Interviewer: What is the target?

Designer: Pyridoxamine 5'-phosphate oxidase from Amycolatopsis, or possibly one domain of it. The site combines a helical stretch with nearby strands and loops.

Interviewer: The target sequence is: MVDDVGFGLLLDRQQCLALLRTASLGRVIYTHRAMPAVRPVRFTVVDDAVVFAVPPGSPLYAGARDAVVAFEADEFAADLGAGWYVSLLGRATESAAVDLGELPCPCPPPAGASHRFLRVPAETISGHRIACHAE

The starting binder, a nanobody, is: QVQLQESGGGLVQAGGSLRLSCAASGSGLNILKMGWYRQAPGKQRELVAHSTLDIFTRYADSVKGRFTISRDNAKNTVYLQMNSLKPEDTAVYYCNAKVERGRDPAREYWGQGTQVTVSS

Predicted structure:
């Protein structure tokens, strides 16, 4: 079924969750000073939720904790003619720490700081597979 | 522990073909992504092809139309059919997979590599 004219197929809930497990980078959309804010985050999936690290005292931590947020992850071919994207909504709450794996670059956290973790269950989730033309 | 075993590399003349295989072994595997990277001497490792579940395949522009990735999920194996090989395809080819085991978070694994050499 193609809901976007010529661009993709709807994914069901289980396909969306499975695709999130394949990715390590996503974006959190949250409210900061009554405006939408977007932050990229490294994440993992635990059960039916995304979990990501935030610096303590950050605008992301303050604005997302105990609030409904959106989250998005994707993967596209270089020509953007094929790929997928998944978005979800859920109430972010504090979570136990998880292993997010090694970073692509050695960017250690600030000295003396420790990260907090937020969990966003996939209360509403949707996604599309993108195929812009037949080849 | 997850182990990736590559096979199928070797020496071939330009215009020829090779088929690479990579089997993942271990108990309780759920293979999320599986595919191939390559590294030529003096160059950075680059993506060749990856399969994300049954939903998405990604190819490097330099191999699109010549290489085909496929999976056998029953054997936890990925294949790379390489046709119309060129000397610039010469590299060590590495299998790469993102794998869940049981309820543990997914982790990335690499094989030890297989040499592909294309003579002109």
């Amino acid at each position: 079924m193609v809901d976007d004219v010529g661009f993709g197929l709807l994914l069901d809930r289980q396909q969306c969750l499975a695709l999130l497990r394949t990715a390590s980078l996503g974006r959190v959309i949250y409210t900061h000073r009554a405006m939408p804010a977007v932050r990229p985050v490294r994440f993992t999936v635990v059960d039916d939720a995304v979990v990501f690290a935030v610096p303590p005292g950050s605008p992301l931590y303050a604005g997302a904790r105990d609030a409904v947020v959106a989250f998005e992850a994707d993967e596209f071919a270089a020509d953007l003619g094929a790929g997928w994207y998944v978005s979800l909504l859920g109430r972010a709450t504090e979570s136990a720490a998880v292993d997010l794996g090694e970073l692509p670059c050695p960017c250690p956290p600030p000295a003396g700081a420790s990260h907090r973790f937020l969990r966003v269950p996939a209360e509403t989730i949707s996604g599309h597979r993108i195929a812009c033309h037949a080849e | 522990q997850v182990q990736l075993q590559e096979s199928g590399g070797g020496l071939v003349q330009a215009g020829g073909s090779l088929r690479l295989s990579c089997a993942a072994s271990g108990s309780g595997l759920n293979i999320l992504k599986m595919g191939w990277y390559r590294q030529a001497p003096g160059k950075q490792r680059e993506l060749v092809a990856h399969s994300t579940l049954d939903i998405f395949t990604r190819y490097a522009d330099s191999v699109k139309g010549r290489f085909t990735i496929s999976r056998d999920n029953a054997k936890n194996t990925v294949y790379l059919q390489m046709n119309s090989l060129k000397p610039e395809d010469t590299a060590v080819y590495y299998c790469n997979a993102k794998v869940e085991r049981g309820r543990d978070p997914a982790r990335e694994y690499w094989g030890q590599g297989t040499q592909v050499t294309v003579s002109s």

How should I read the results?

Designer: Every structure and binding effect here is computed, not measured. Numbering is sequential along each chain, without an antibody scheme. Each step makes substitutions in the baseline, the best binder so far.

Interviewer: Up, down or flat: binding after I55Q and F56V in CDR2?

Designer: Down, as predicted. Binder I55 starts against target L19 and R129, while F56 lies across target E75, F76, A77, A82, G83 and W84. The variant has no reliable pose. Polar glutamine and small valine probably cover this surface poorly, though their effects can't be separated.

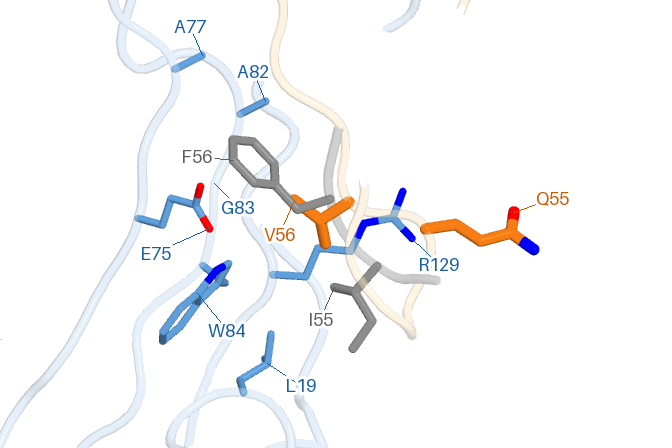
F56V and I55Q laid onto the earlier pose near target L19, W84 and R129, with old side chains gray, new ones orange and target residues blue. Only one of the repeated predictions is pictured each time, with dashes for its possible hydrogen bonds; the text counts only contacts that most of the models share.

Interviewer: Would L29I in CDR1 and T52I in CDR2 leave binding unaffected?

Designer: No, predicted binding rises, making this the baseline. Position 52 trades a hydrogen bond to target E75 for packing against L19, and still touches T22. Binder I55 gains target Q15, although K33 loses its E75 salt bridge and L53 loses some packing. Position 29 has no steady contact either way, so nonpolar packing at 52 is the likelier cause, though it isn't isolated.

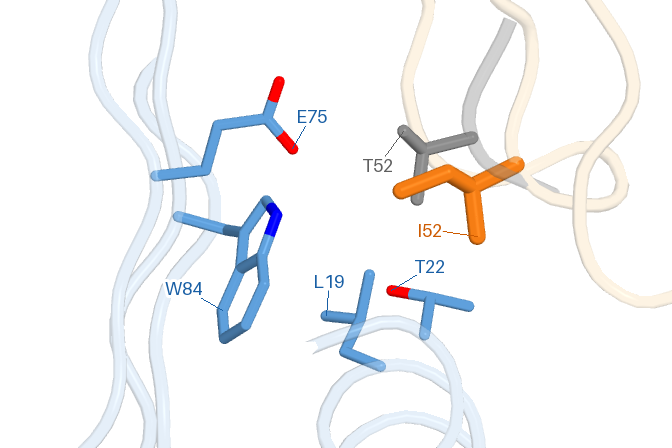
T52I with target L19, T22, E75 and W84.

Interviewer: Would T57I in CDR2 with A106S in CDR3 bind better or worse?

Designer: Worse than the baseline, by prediction. Position 57 loses a faint touch on target E135, and 106 grazes target R21 before and after. Binder F56 gives up target E75 and picks up R129. These small shifts don't clearly explain the drop.

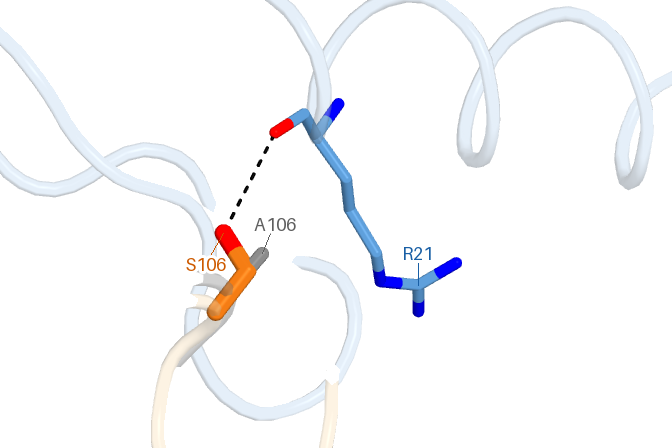
A106S beside target R21.

Interviewer: Do K33N in CDR1 and H50Y in CDR2 improve binding, or are they a liability?

Designer: They're a large predicted liability. Binder K33 rests on target T22 and H50 hydrogen-bonds to target E75; the variant finds no convincing pose. Asparagine removes reach and positive charge, and tyrosine may be too bulky to replace histidine. Either could be responsible.

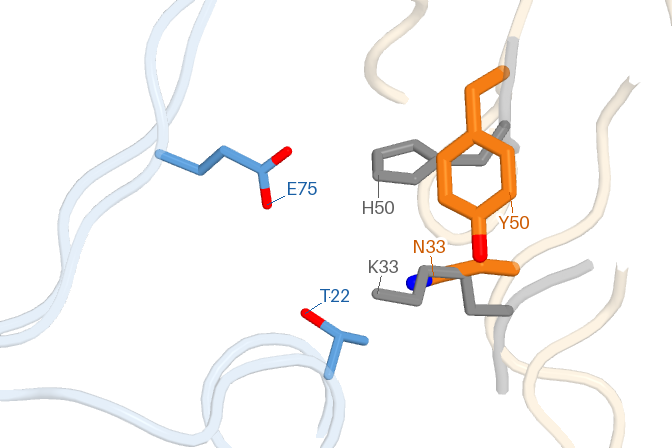
K33N and H50Y with target T22 and E75.

Interviewer: Up, down or flat after I55Y and Y59F in CDR2?

Designer: Predicted down. Tyrosine 55 packs against target L19 and R129, but loses isoleucine's Q15 contact and backbone hydrogen bond to R129. Position 59 stops brushing target E135. Binder I52 and L53 repack, H50 loses target E75, and F56 loses W84. The larger ring may displace the loop.

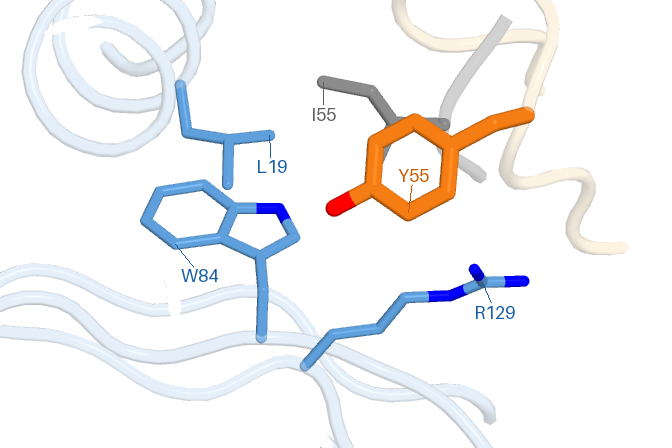
I55Y near target L19, W84 and R129, with the old binder laid onto the new pose.

Interviewer: Is it true that I31V in CDR1 would make no difference?

Designer: No, binding is expected to rise, and it becomes the baseline. Neither side chain steadily touches the target, so contacts don't explain the gain. The smaller valine might help the loop settle.

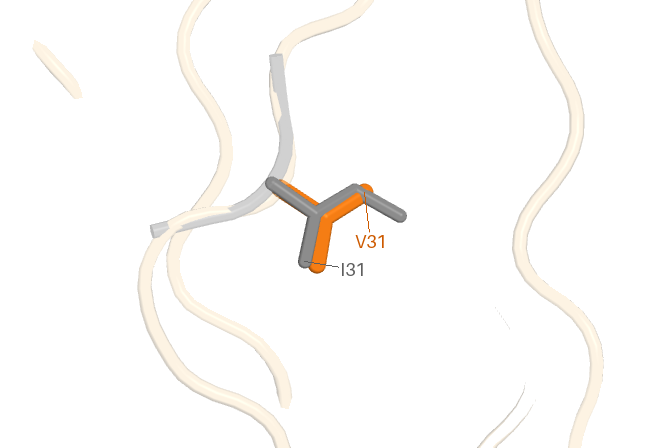
I31V, with no target residue close enough to draw.

Interviewer: Would R58K in CDR2 bind better or worse?

Designer: Neither; it's predicted about the same, so arginine stays for now. Lysine preserves the salt bridge to target E75 and exchanges packing on A77 for a hydrogen bond to the F76 backbone. Either positive side chain seems to suit this acidic partner.

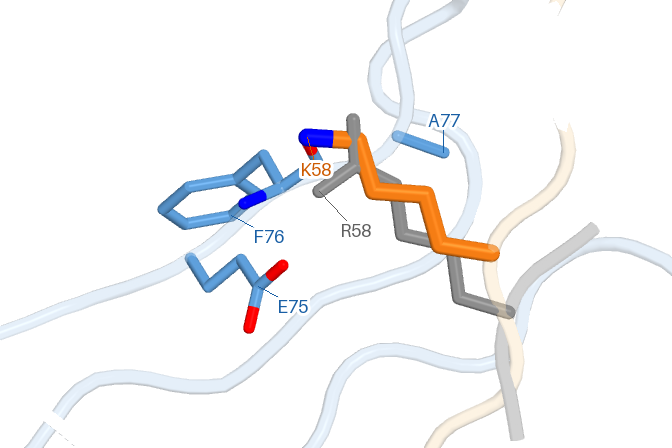
R58K with target E75, F76 and A77.

Interviewer: Are I52L and T57R, with K98L in CDR3, an improvement or a liability?

Designer: A severe liability in the prediction. In the baseline, I52 sits against target L19 and T22, T57 grazes A82, and K98 lightly touches R21, T22 and A23. No dependable pose emerges afterward. Branching, bulk and charge change together, so I can't single out a cause.

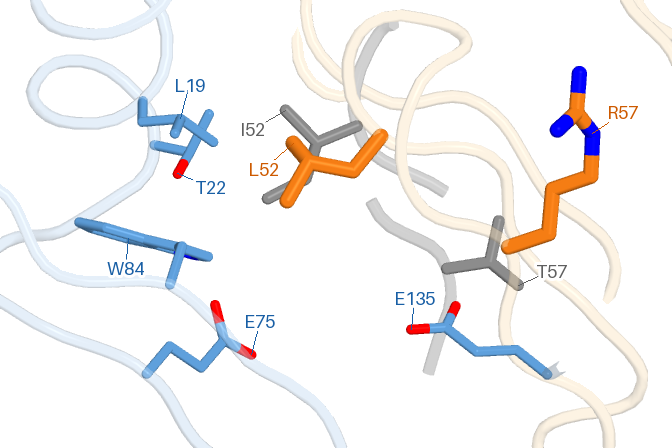
I52L and T57R with target L19, T22, E75, W84 and E135.

Interviewer: Up, down or flat after K33V, I52L and R58Y?

Designer: Computed binding goes down. Valine 33 packs against target T22, which lysine only skimmed, and leucine 52 adds target W84 to L19 and T22. Tyrosine 58 retains target A77 but cannot form the E75 salt bridge. Extra packing may not repay the lost charge pairing.

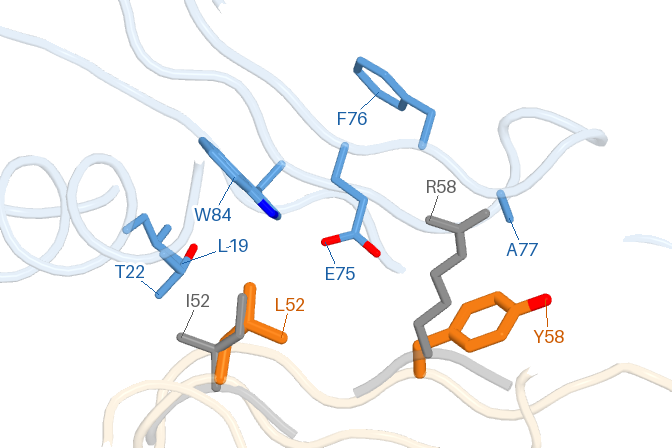
I52L and R58Y with target L19, T22, E75, A77 and W84.

Interviewer: Would H50T, F56Y and R58K leave binding unaffected?

Designer: No, predicted binding drops sharply. Threonine 50 loses the hydrogen bond to target E75, and lysine 58 now only brushes E75 and F76. Tyrosine 56 keeps phenylalanine's partners. Since R58K alone is neutral, I suspect the loss of histidine, though the added hydroxyl at 56 could also cost something.

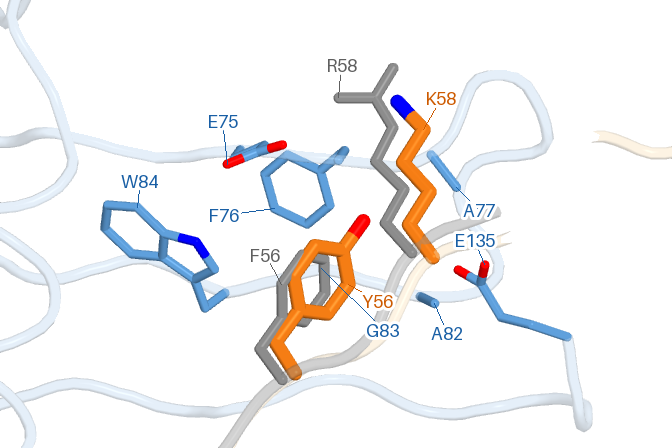
F56Y and R58K with target E75, F76, A82, G83 and W84.

Interviewer: Better or worse with L32R in CDR1, R58E and A106L?

Designer: Far worse than the baseline, by prediction, with no trustworthy pose. Binder L32 normally lies against target R21 and T22, R58 pairs with E75, and A106 skims R21. Arginine near target R21 and glutamate near target E75 both invite repulsion, and the larger leucine may contribute too.

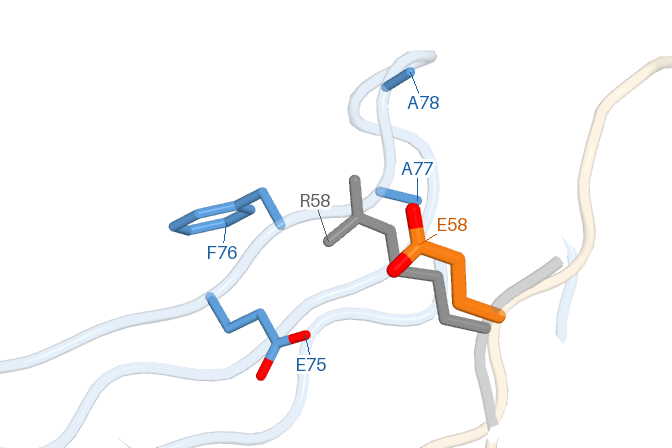
R58E with target E75, F76, A77 and A78.

Interviewer: Does L53I in CDR2 help, or is it a liability?

Designer: It's a predicted liability. Isoleucine packs against target A18, which leucine hardly reaches, so the contacts don't account for the loss. Branching nearer the backbone may suit this loop less well.

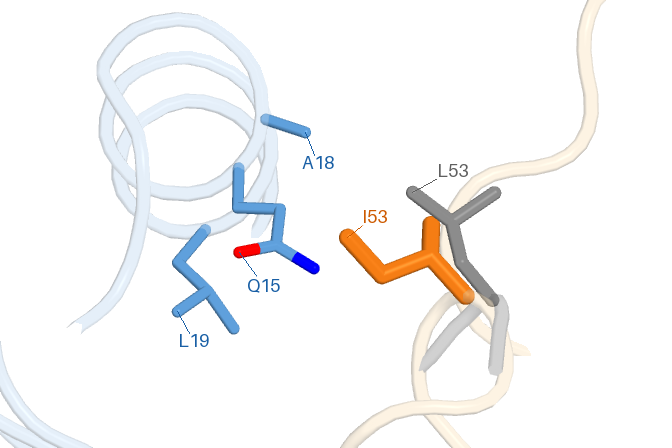
L53I beside target Q15, A18 and L19.

Interviewer: Up, down or flat after K33R and R58K, with E100L in CDR3?

Designer: Predicted up, and all three enter the baseline. Arginine 33 hydrogen-bonds to the backbone of target T22, where lysine made only a light touch. Lysine 58 keeps the E75 salt bridge and packs against E75 and A77. Leucine 100 replaces a salt bridge to target R21 with packing, plausibly along arginine's hydrocarbon stem. Binder I55 and F56 also gain packing on target R129 and F76, respectively. R58K's earlier neutrality points toward 33, 100 or the combination.

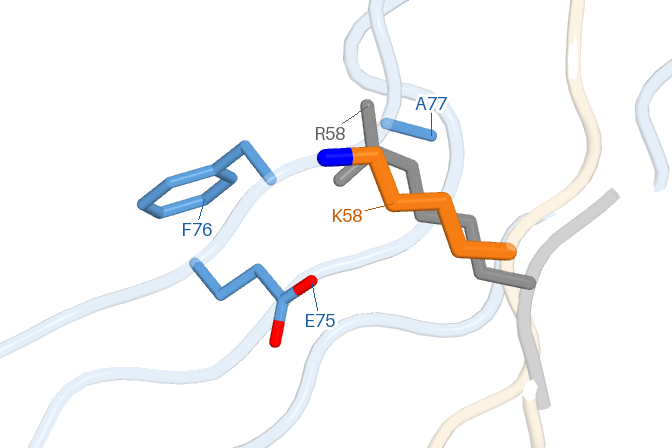
R58K with target E75, F76 and A77.

Interviewer: Is it true that V99I in CDR3 would leave binding unaffected?

Designer: Yes, essentially unaffected in the prediction, so it isn't kept. Neither residue makes lasting contact with the target, and the extra carbon seems to have nothing to gain.

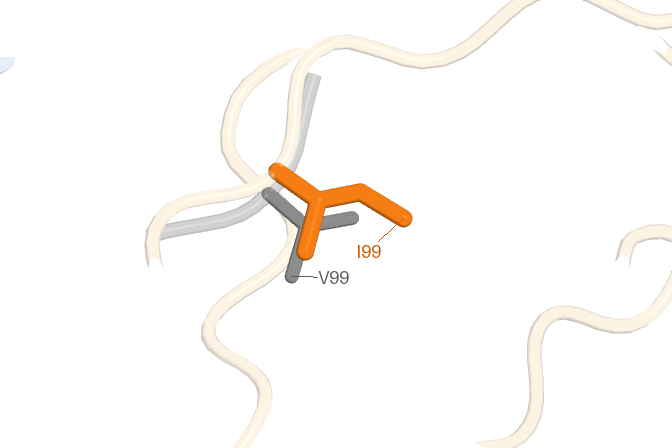
V99I, with no target residue close enough to draw.

Interviewer: Would T57I and V99I, plus E108D in CDR3, bind better or worse?

Designer: Neither; modelled binding is about the same, and the baseline stands. Position 57 loses its faint touch on target A82, and binder K58 loses A77. Positions 99 and 108 still have no steady partner. These changes appear peripheral.

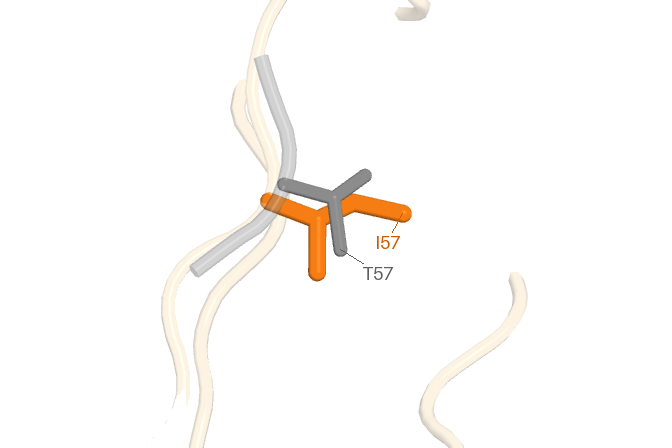
T57I, with no target residue close enough to draw.

Interviewer: Which design is best overall?

Designer: The one carrying L29I, I31V, K33R, T52I, R58K and E100L. It's predicted to bind far better than the start, with moderate confidence in the interface.

Its sequence is: QVQLQESGGGLVQAGGSLRLSCAASGSGINVLRMGWYRQAPGKQRELVAHSILDIFTKYADSVKGRFTISRDNAKNTVYLQMNSLKPEDTAVYYCNAKVLRGRDPAREYWGQGTQVTVSS

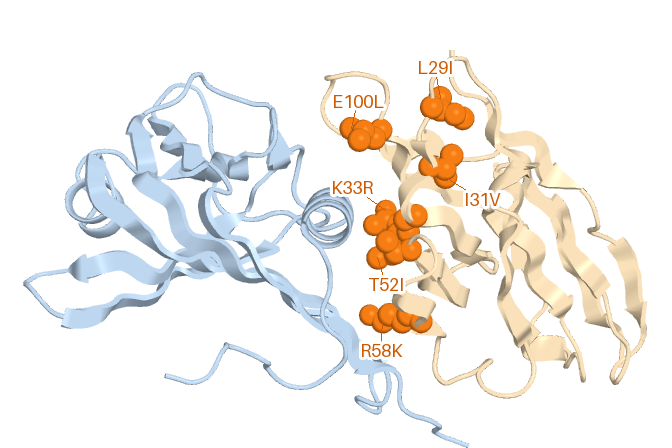
The final complex, with the target pale blue, the binder pale orange and side chains that differ from the start as orange spheres.

Interviewer: What does this target want from a binder?

Designer: The predictions favor a nonpolar CDR2 core: binder I52 against target L19 and T22, I55 against Q15, L19 and R129, and F56 over the patch around W84. Target E75 seems to want a hydrogen bond from binder H50 and lysine or arginine at 58. Along the target helix, binder L32 and L100 pack against R21, while R33 bonds to the T22 backbone. Binder K64 and R103 form salt bridges with target D79 and D47, though neither is varied here.

The predictions also favor valine at 31 and leucine at 53, the only preferences isolated by single substitutions. More tentatively, they argue against polar or aromatic replacements at 55, shrinking 56, replacing H50, removing the positive charge at 58, and placing like charges near target R21 or E75.